# Tuning a nanobody against a YbbR-like domain

The target, a YbbR-like domain-containing protein from a Deltaproteobacteria bacterium: MEVVVTFEEEQITRQFEQVEVRAKDFKGAYTVSPQSVAIRLSGPKSMVEKLRLTLENVYLNLKGMSAGEHSVALLFNLPPEVKVLEQKPQRFRVRITKPSE

The starting nanobody (VHH): QVQLQESGGGLVQAGGSLRVSCAASGRTSSINDMAWFRQAPGKEREFLAAMTWGGSTYYGDSVRGRFTISRDYAKNSVDLQLDGLRPEDTAVYYCAALTYYSGEYPASYFSYWGQGTQVTVSS

The predicted pose of the binder on its target:
Amino acid sequence: MEVVVTFEEEQITRQFEQVEVRAKDFKGAYTVSPQSVAIRLSGPKSMVEKLRLTLENVYLNLKGMSAGEHSVALLFNLPPEVKVLEQKPQRFRVRITKPSE
Amino acid sequence: QVQLQESGGGLVQAGGSLRVSCAASGRTSSINDMAWFRQAPGKEREFLAAMTWGGSTYYGDSVRGRFTISRDYAKNSVDLQLDGLRPEDTAVYYCAALTYYSGEYPASYFSYWGQGTQVTVSS
């Protein structure tokens, strides 16, 4: 007789209000509107319960973009077990005043 | 308009520590990043550290590991802890603010500056 034991970790949902929106690794100068985003995440309790969203997790990529206005989507760097359930807004108005060299 | 005021400078022996603080007033909601610079006599202003309104931190290479930027929510200030001080750290320490986003912190990007606080490190 073979006994298979399976463990399931509790899944939780967290709402993050007013998460800072800014570019990662961009040397230039810009403005962003809106400057924050509301995000709802779900995932294993061990991954989500104490999660802080930083520039390593949530960012814009402005590399190669010229001066002027752009409509830019957020990028996420999260464990595959963590899902983005909601994001408000989806896109950001970015005005680049000094492109990256 | 944004006004910045530094405090906490003084005279300290080599190897010692100081904490400098920056209080902001006026249109503080317009501040995206706060930064610390220093200027020794005859030298250009040198970037030390910055903190975004969201709490991310950045450090200049020469001070990484010795200086720590932090926010004091009780005092509503952005502070720089100066540890392991050396005579070559003697300078006027300046607080500065950006009202737009940047991925780098040359002094020429900053329009808002405090008056500076003197840090003198004796041997």

The target site combined strand residues Ala29 to Val32, Thr97 and Lys98 with loop residues Gln18, Glu20 to Arg22, Asp25 to Gly28, Gln35, Ser36 and Leu55. Numbering is sequential along each chain and follows no antibody scheme.

All structures and binding effects described here were computed by a prediction model, with nothing measured at the bench. A script chose the changes, building each variant on the best design so far. The starting nanobody could not be placed reliably on the target.

## 1. p.Thr52Lys

Binder Thr52 in CDR2, which had no dependable contacts to begin with, became a long, positively charged lysine. The variant underperformed the starting design in silico and was dropped. Its placement was also uncertain, so contacts could not explain the loss.

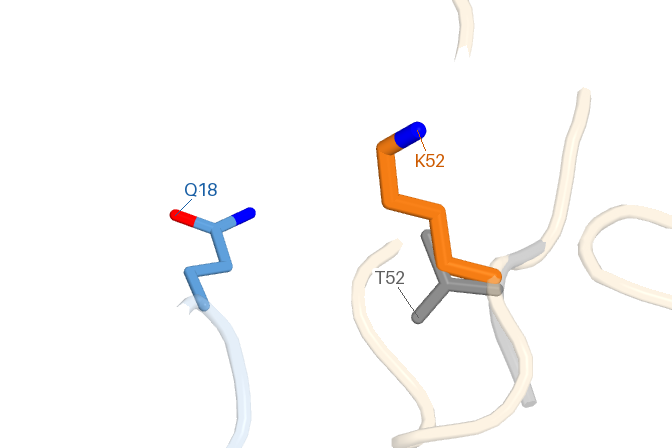
The p.Thr52Lys change near target Gln18, with the old binder overlaid on the new pose (old side chain gray, new one orange, target residues blue). Dashes in these pictures mark polar contacts in a single prediction; a bond that most other predictions lack is treated as absent in the text.

## 2. p.Gly103Pro

Proline replaced binder Gly103, a CDR3 residue with no established target partner. Predicted affinity decreased, and glycine stayed. No clear binding mode emerged. Proline restricts the backbone and lacks an amide hydrogen to donate, either of which may have been unfavorable in this loop.

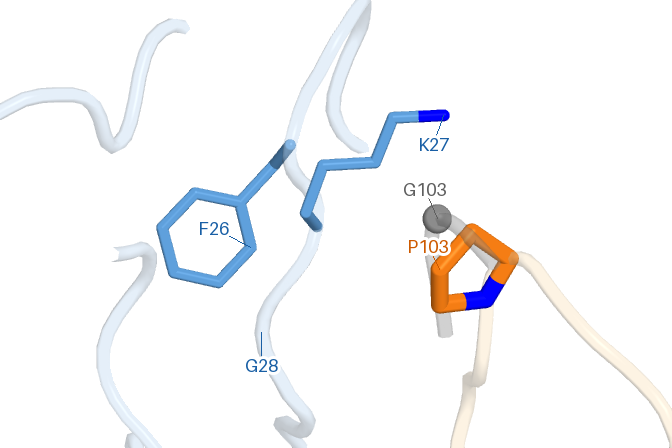
The p.Gly103Pro change with target Phe26, Lys27 and Gly28.

## 3. p.Trp53Phe/p.Tyr101Asn/p.Ser102Asp

This variant shrank an aromatic residue in the binder's CDR2, removed one from CDR3 and added a negative charge next door. None of the original residues had trustworthy contacts. The set was predicted to weaken binding and was discarded. With the complex still unresolved, no single change could be blamed.

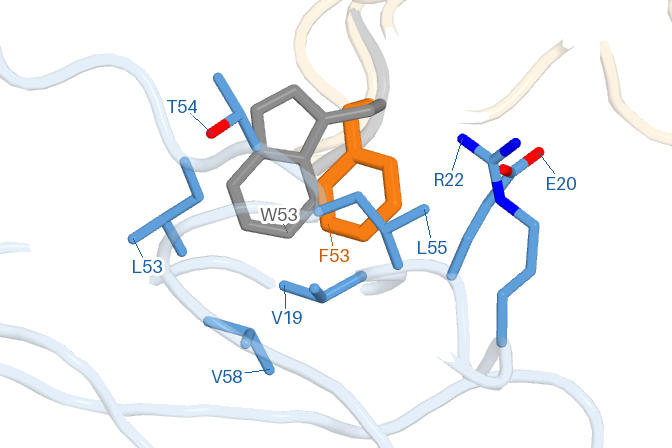
The p.Trp53Phe change near target Glu20, Arg22 and Leu55, with the old binder overlaid on the new pose.

## 4. p.Tyr101Met

Binder Tyr101, still without assignable contacts, became a flexible, hydrophobic methionine. This was predicted to strengthen binding greatly, and the variant became the best design so far.

The nanobody now adopted a well-defined position. Met101 lay against target Arg22, Tyr30, Val32 and Gln35, and its backbone hydrogen-bonded to that of Tyr30. A pliable side chain may have settled onto this patch more easily than a rigid ring, at least with the neighboring binder residues as they then were.

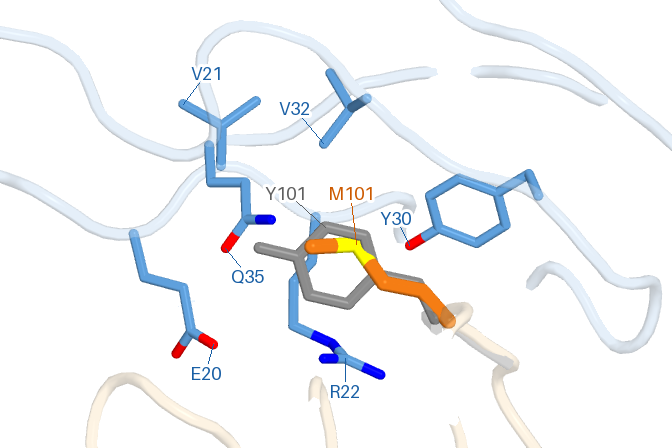
The p.Tyr101Met change among target Arg22, Tyr30, Val32 and Gln35.

## 5. p.Thr52Ala/p.Tyr100Asp/p.Tyr109Asn

Before these changes, binder Thr52 hydrogen-bonded to target Glu20 and rested on Arg22. Binder Tyr100 leaned on target Ala29, while binder Tyr109 hydrogen-bonded to the target's Lys27 backbone and to Lys98, which it also lay against.

The variant came out far behind in the prediction and was rejected. It no longer docked convincingly, plausibly because shorter side chains removed support from several parts of the interface at once.

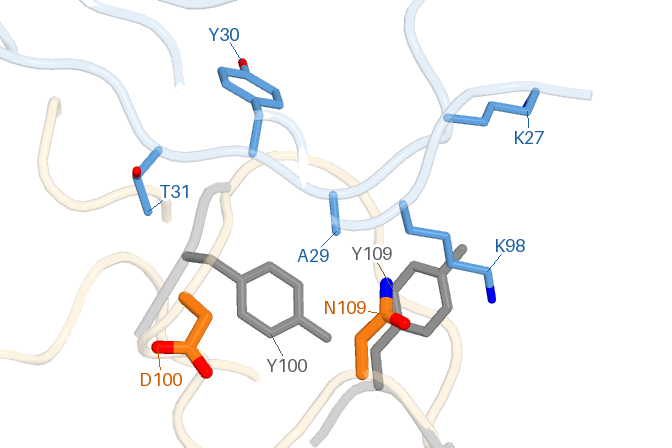
The p.Tyr100Asp/p.Tyr109Asn changes overlaid on the earlier design's pose, near target Lys27, Ala29 and Lys98.

## 6. p.Gly103Ala

Binder Gly103, which shared a backbone hydrogen bond with target Phe26, gained a methyl group. Predicted affinity was essentially unchanged, so the best design so far kept glycine. Ala103 preserved the bond and added contact with target Asp25, Phe26 and Lys27. There was apparently room for a methyl, but the extra contact brought no clear benefit.

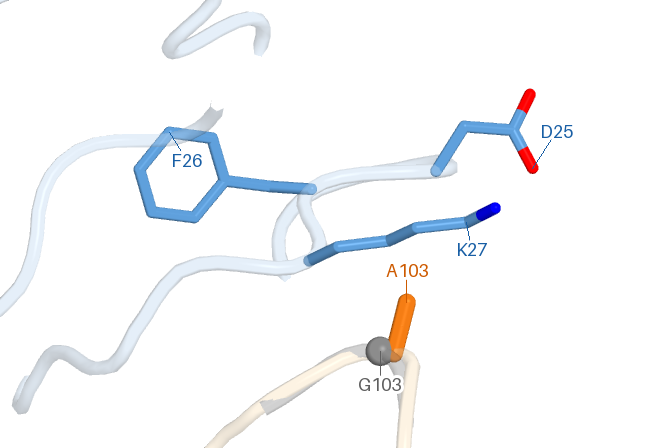
The p.Gly103Ala change beside target Asp25, Phe26 and Lys27.

## 7. p.Gly54Pro

In CDR2, proline replaced binder Gly54, whose backbone hydrogen-bonded to target Glu20. The change was predicted to impair binding severely and was not kept.

Pro54 touched Glu20 without that bond, and binder Thr52 lost its contact with target Arg22. Proline has no backbone NH to offer a carboxylate, and its ring probably also distorted the turn.

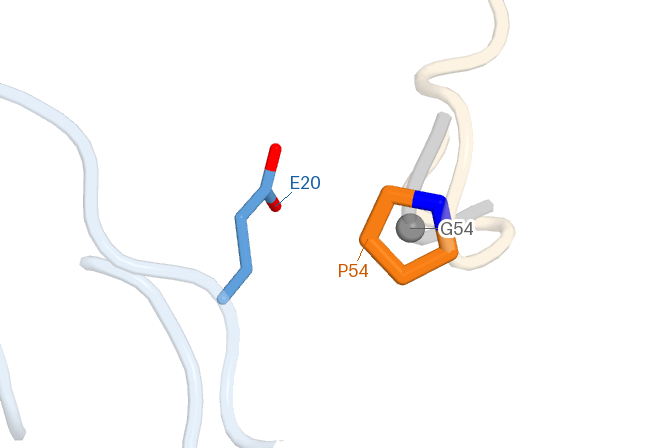
The p.Gly54Pro change next to target Glu20.

## 8. p.Ser102Ala

This change removed the hydroxyl of binder Ser102, which hydrogen-bonded to the backbone of target Lys27 and Gly28. The serine's own backbone bonded to target Arg22. The variant underperformed in silico, and serine was retained.

Ala102 kept the Arg22 bond but lost the side-chain bonds. A new backbone bond between binder Gly103 and target Gly28 seemingly did not compensate, suggesting that the hydroxyl helped hold this target loop.

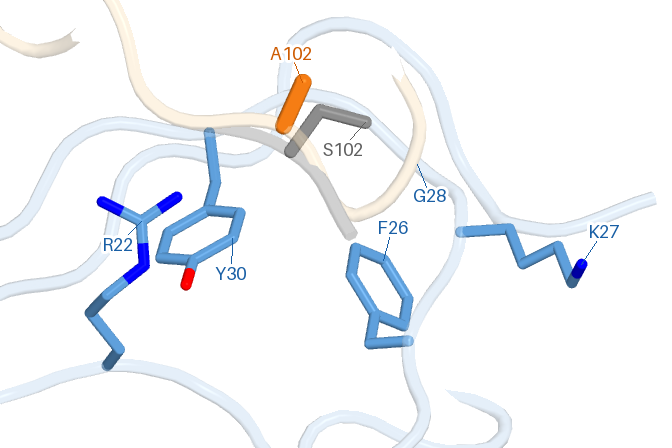
The p.Ser102Ala change with target Arg22, Lys27 and Gly28.

## 9. p.Asp33Asn/p.Ser102Thr/p.Tyr105Met

Binder Asp33 in CDR1 had formed a salt bridge with target Arg22, which binder Tyr105 only grazed. Binder Ser102 had hydrogen-bonded to target Arg22, Lys27 and Gly28. With all three replaced, predicted affinity decreased sharply, and the set was discarded.

No reliable complex remained. Neutralizing the arginine's partner was a plausible cause, though threonine's extra methyl could also have crowded the target loop.

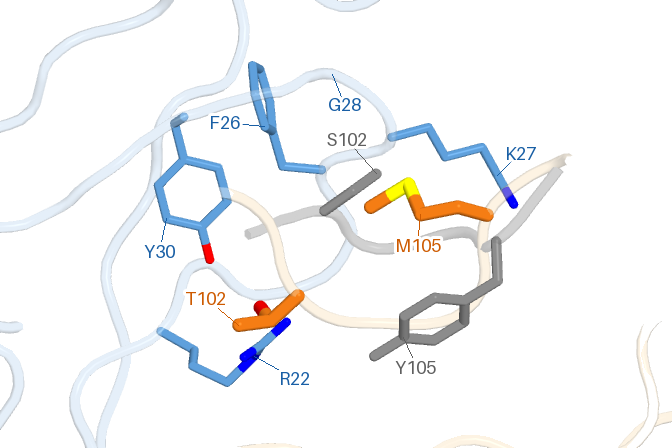
The p.Ser102Thr/p.Tyr105Met changes overlaid on the earlier design's pose, near target Arg22, Lys27 and Gly28.

## 10. p.Gly54Asn/p.Tyr100Phe/p.Ser102Gln

These changes involved binder Gly54, bonded to target Glu20; binder Tyr100, resting on target Ala29; and binder Ser102, bonded to target Arg22, Lys27 and Gly28. Together they were predicted to weaken binding substantially, and none was carried forward.

The nanobody's position became uncertain. Glutamine may have been too long to reproduce serine's close hydrogen bonds, or the CDR2 turn may have needed glycine, but the effects could not be separated.

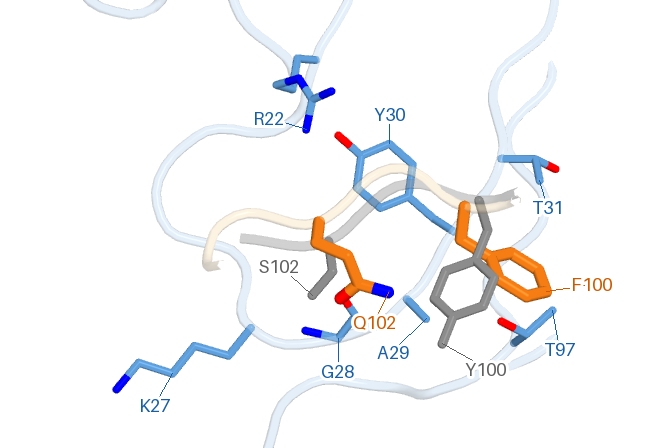
The p.Tyr100Phe/p.Ser102Gln changes with target Arg22, Lys27 to Thr31 and Thr97.

## 11. p.Asn32Thr/p.Tyr100Leu/p.Gly103Ala

Binder Asn32 had only brushed target Gln35, binder Tyr100 had leaned on target Ala29, and binder Gly103 had bonded to the target's Phe26 backbone. The variant came out ahead in the prediction and became the best design so far, with all three changes joining Met101.

Thr32 still just reached Gln35, and Leu100 lightly touched target Ala29, Tyr30 and Thr31. Ala103 kept the backbone bond and nestled against target Asp25 to Lys27. Since that alanine had been neutral alone, the gain probably involved the other changes or the combination. The contacts offered no clear explanation.

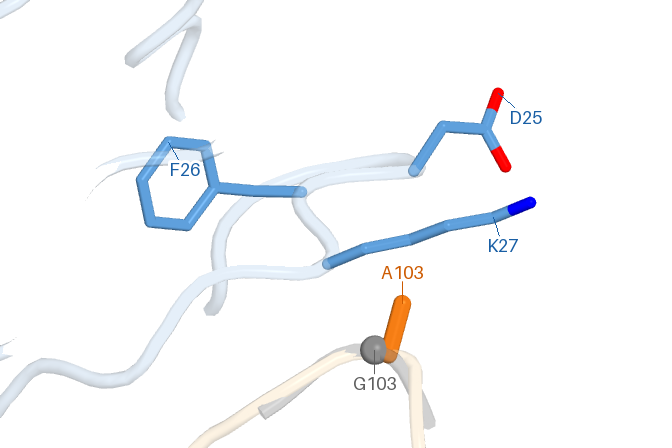
The p.Gly103Ala change in this variant, with target Asp25, Phe26 and Lys27.

## 12. p.Met101Tyr

Binder Met101, which sat against target Arg22, Tyr30, Val32 and Gln35, reverted to tyrosine. Predicted affinity increased, making this the best design so far.

Tyr101 kept those contacts and the backbone bond to Tyr30, and added a hydrogen bond to Gln35. Elsewhere, the backbone of binder Thr32 gained a bond to target Arg22, while binder Ala103 lost contact with target Lys27.

Tyrosine had fared much worse than methionine in the starting sequence, so the preference depended on context. Perhaps the changes from variant 11 let the ring settle where it could both pack and hydrogen-bond.

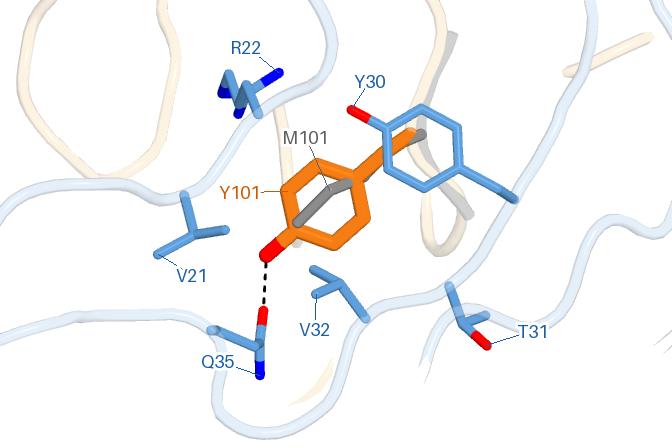
The p.Met101Tyr change among target Arg22, Tyr30, Val32 and Gln35.

## 13. p.Thr32Gln/p.Ala103Leu/p.Glu104Gln

Binder Thr32 had bonded through its backbone to target Arg22, and binder Ala103 had fitted against target Asp25 and Phe26. Binder Glu104 had lain along target Lys27, forming a salt bridge. The variant underperformed badly in silico and was dropped.

It had no dependable binding mode. Losing the charge pair and putting leucine where a methyl had fitted were both reasonable suspects, though neither was tested alone.

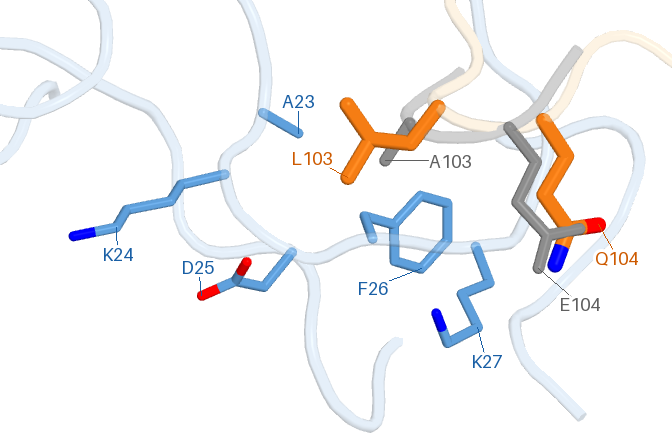
The p.Ala103Leu/p.Glu104Gln changes beside target Ala23 to Lys27.

## 14. p.Gly54Pro/p.Tyr101Phe/p.Tyr109Arg

Beforehand, binder Gly54 bonded to target Glu20, and binder Tyr101 occupied its patch with a hydrogen bond to target Gln35. Binder Tyr109 bonded to the target's Lys27 backbone and rested on Lys98. The combination was predicted to impair binding heavily and was rejected.

The complex was too uncertain to interpret. Pro54 had been very damaging alone and may have sufficed here. Phenylalanine also lacked tyrosine's hydroxyl, and arginine would have brought positive charge near two target lysines.

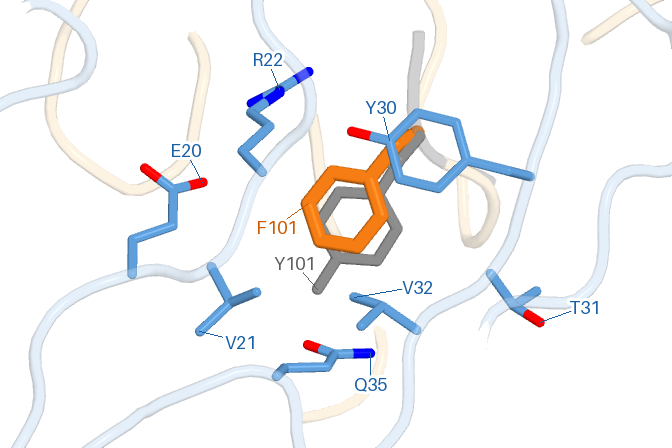
The p.Tyr101Phe change with target Arg22, Tyr30, Val32 and Gln35.

## 15. p.Asp33Leu/p.Leu100Tyr/p.Tyr109Leu

Binder Asp33 had paired with target Arg22, and binder Leu100 had skimmed target Ala29 to Thr31 and Thr97. Binder Tyr109 had engaged target Lys27 and Lys98. Predicted affinity decreased steeply, leaving the best design so far in place.

No credible docking survived. Leucine could supply neither the salt bridge nor the side-chain hydrogen bond, which likely hurt, while the effect of restoring Tyr100 remained unknown.

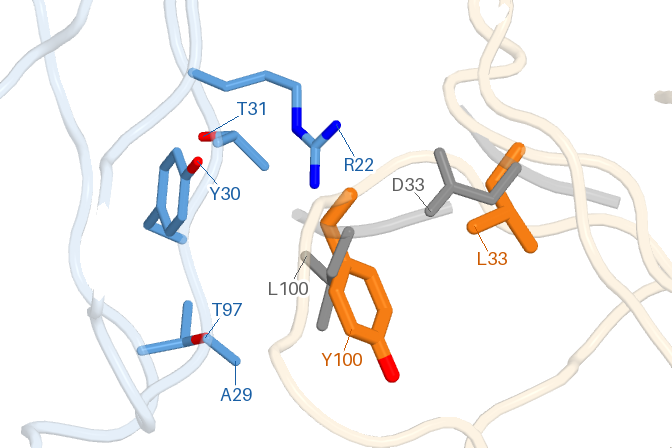
The p.Asp33Leu/p.Leu100Tyr changes near target Arg22, Ala29 to Thr31 and Thr97.

## 16. p.Ser56Asp/p.Leu100Phe/p.Ala103Val

Binder Ser56 had made marginal contact with target Glu20, as had binder Leu100 with the target strands. Binder Ala103 had sat against target Asp25 and Phe26. This variant came out far behind in the prediction and was not kept.

Its placement was unreliable, so any reason was tentative. Asp56 may have repelled Glu20, while branched valine or the larger phenylalanine may have disturbed the fit of CDR3.

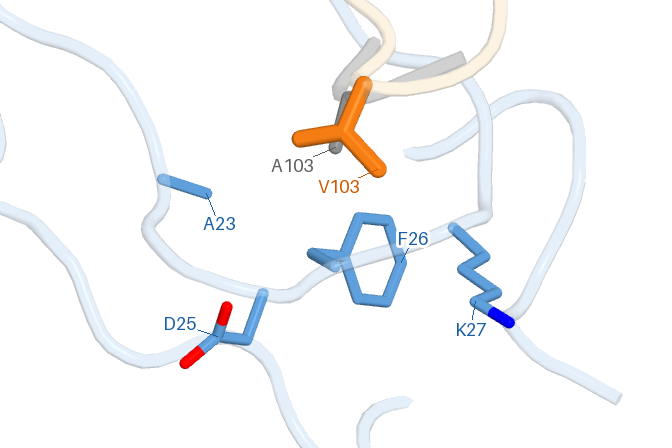
The p.Ala103Val change beside target Ala23, Asp25, Phe26 and Lys27.

## The best design overall

Variant 12 finished on top, far outperforming the starting nanobody in silico. Because position 101 returned to tyrosine, its net changes were p.Asn32Thr/p.Tyr100Leu/p.Gly103Ala. Its interface was predicted with confidence.

The final sequence: QVQLQESGGGLVQAGGSLRVSCAASGRTSSITDMAWFRQAPGKEREFLAAMTWGGSTYYGDSVRGRFTISRDYAKNSVDLQLDGLRPEDTAVYYCAALTLYSAEYPASYFSYWGQGTQVTVSS

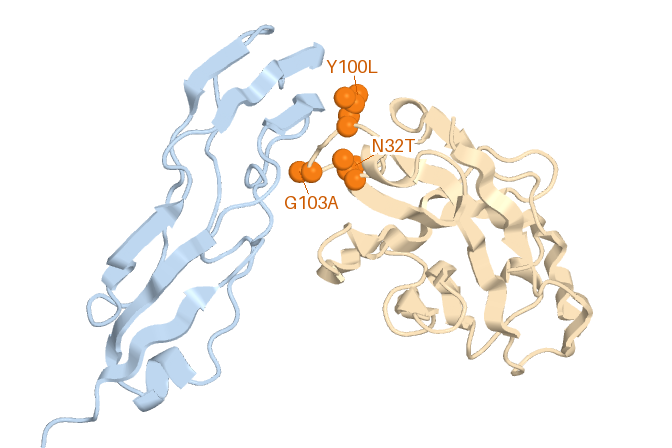
The whole final complex, with the target pale blue, the binder pale orange and side chains that differ from the start as orange spheres.

## What this target wants from a binder

The predictions favored a CDR3 that hydrogen-bonded to the target backbone between Phe26 and Tyr30. Binder position 101 suited a large side chain against target Arg22, Tyr30, Val32 and Gln35: tyrosine in the final setting, methionine in the original one. Beside it, the models preferred serine's small hydroxyl at 102 and accepted glycine or alanine at 103. Binder Thr32 and Leu100 were supported only as part of a combination.

Complementary polar groups surrounded that core. Binder Asp33 and Glu104 formed salt bridges with target Arg22 and Lys27, respectively, and binder Tyr109 spanned target Lys27 and Lys98. In CDR2, Thr52 and the Gly54 backbone hydrogen-bonded to target Glu20, while binder Trp53 covered target Glu20, Gln35 and Ser36.

The clearest things to avoid, judging from single changes, were proline at binder 54 or 103, lysine at 52 and loss of the hydroxyl at 102. Grouped changes also argued, less directly, against neutralizing Asp33 or Glu104, replacing Tyr109, placing bulky side chains at 102 or 103, or adding negative charge near target Glu20.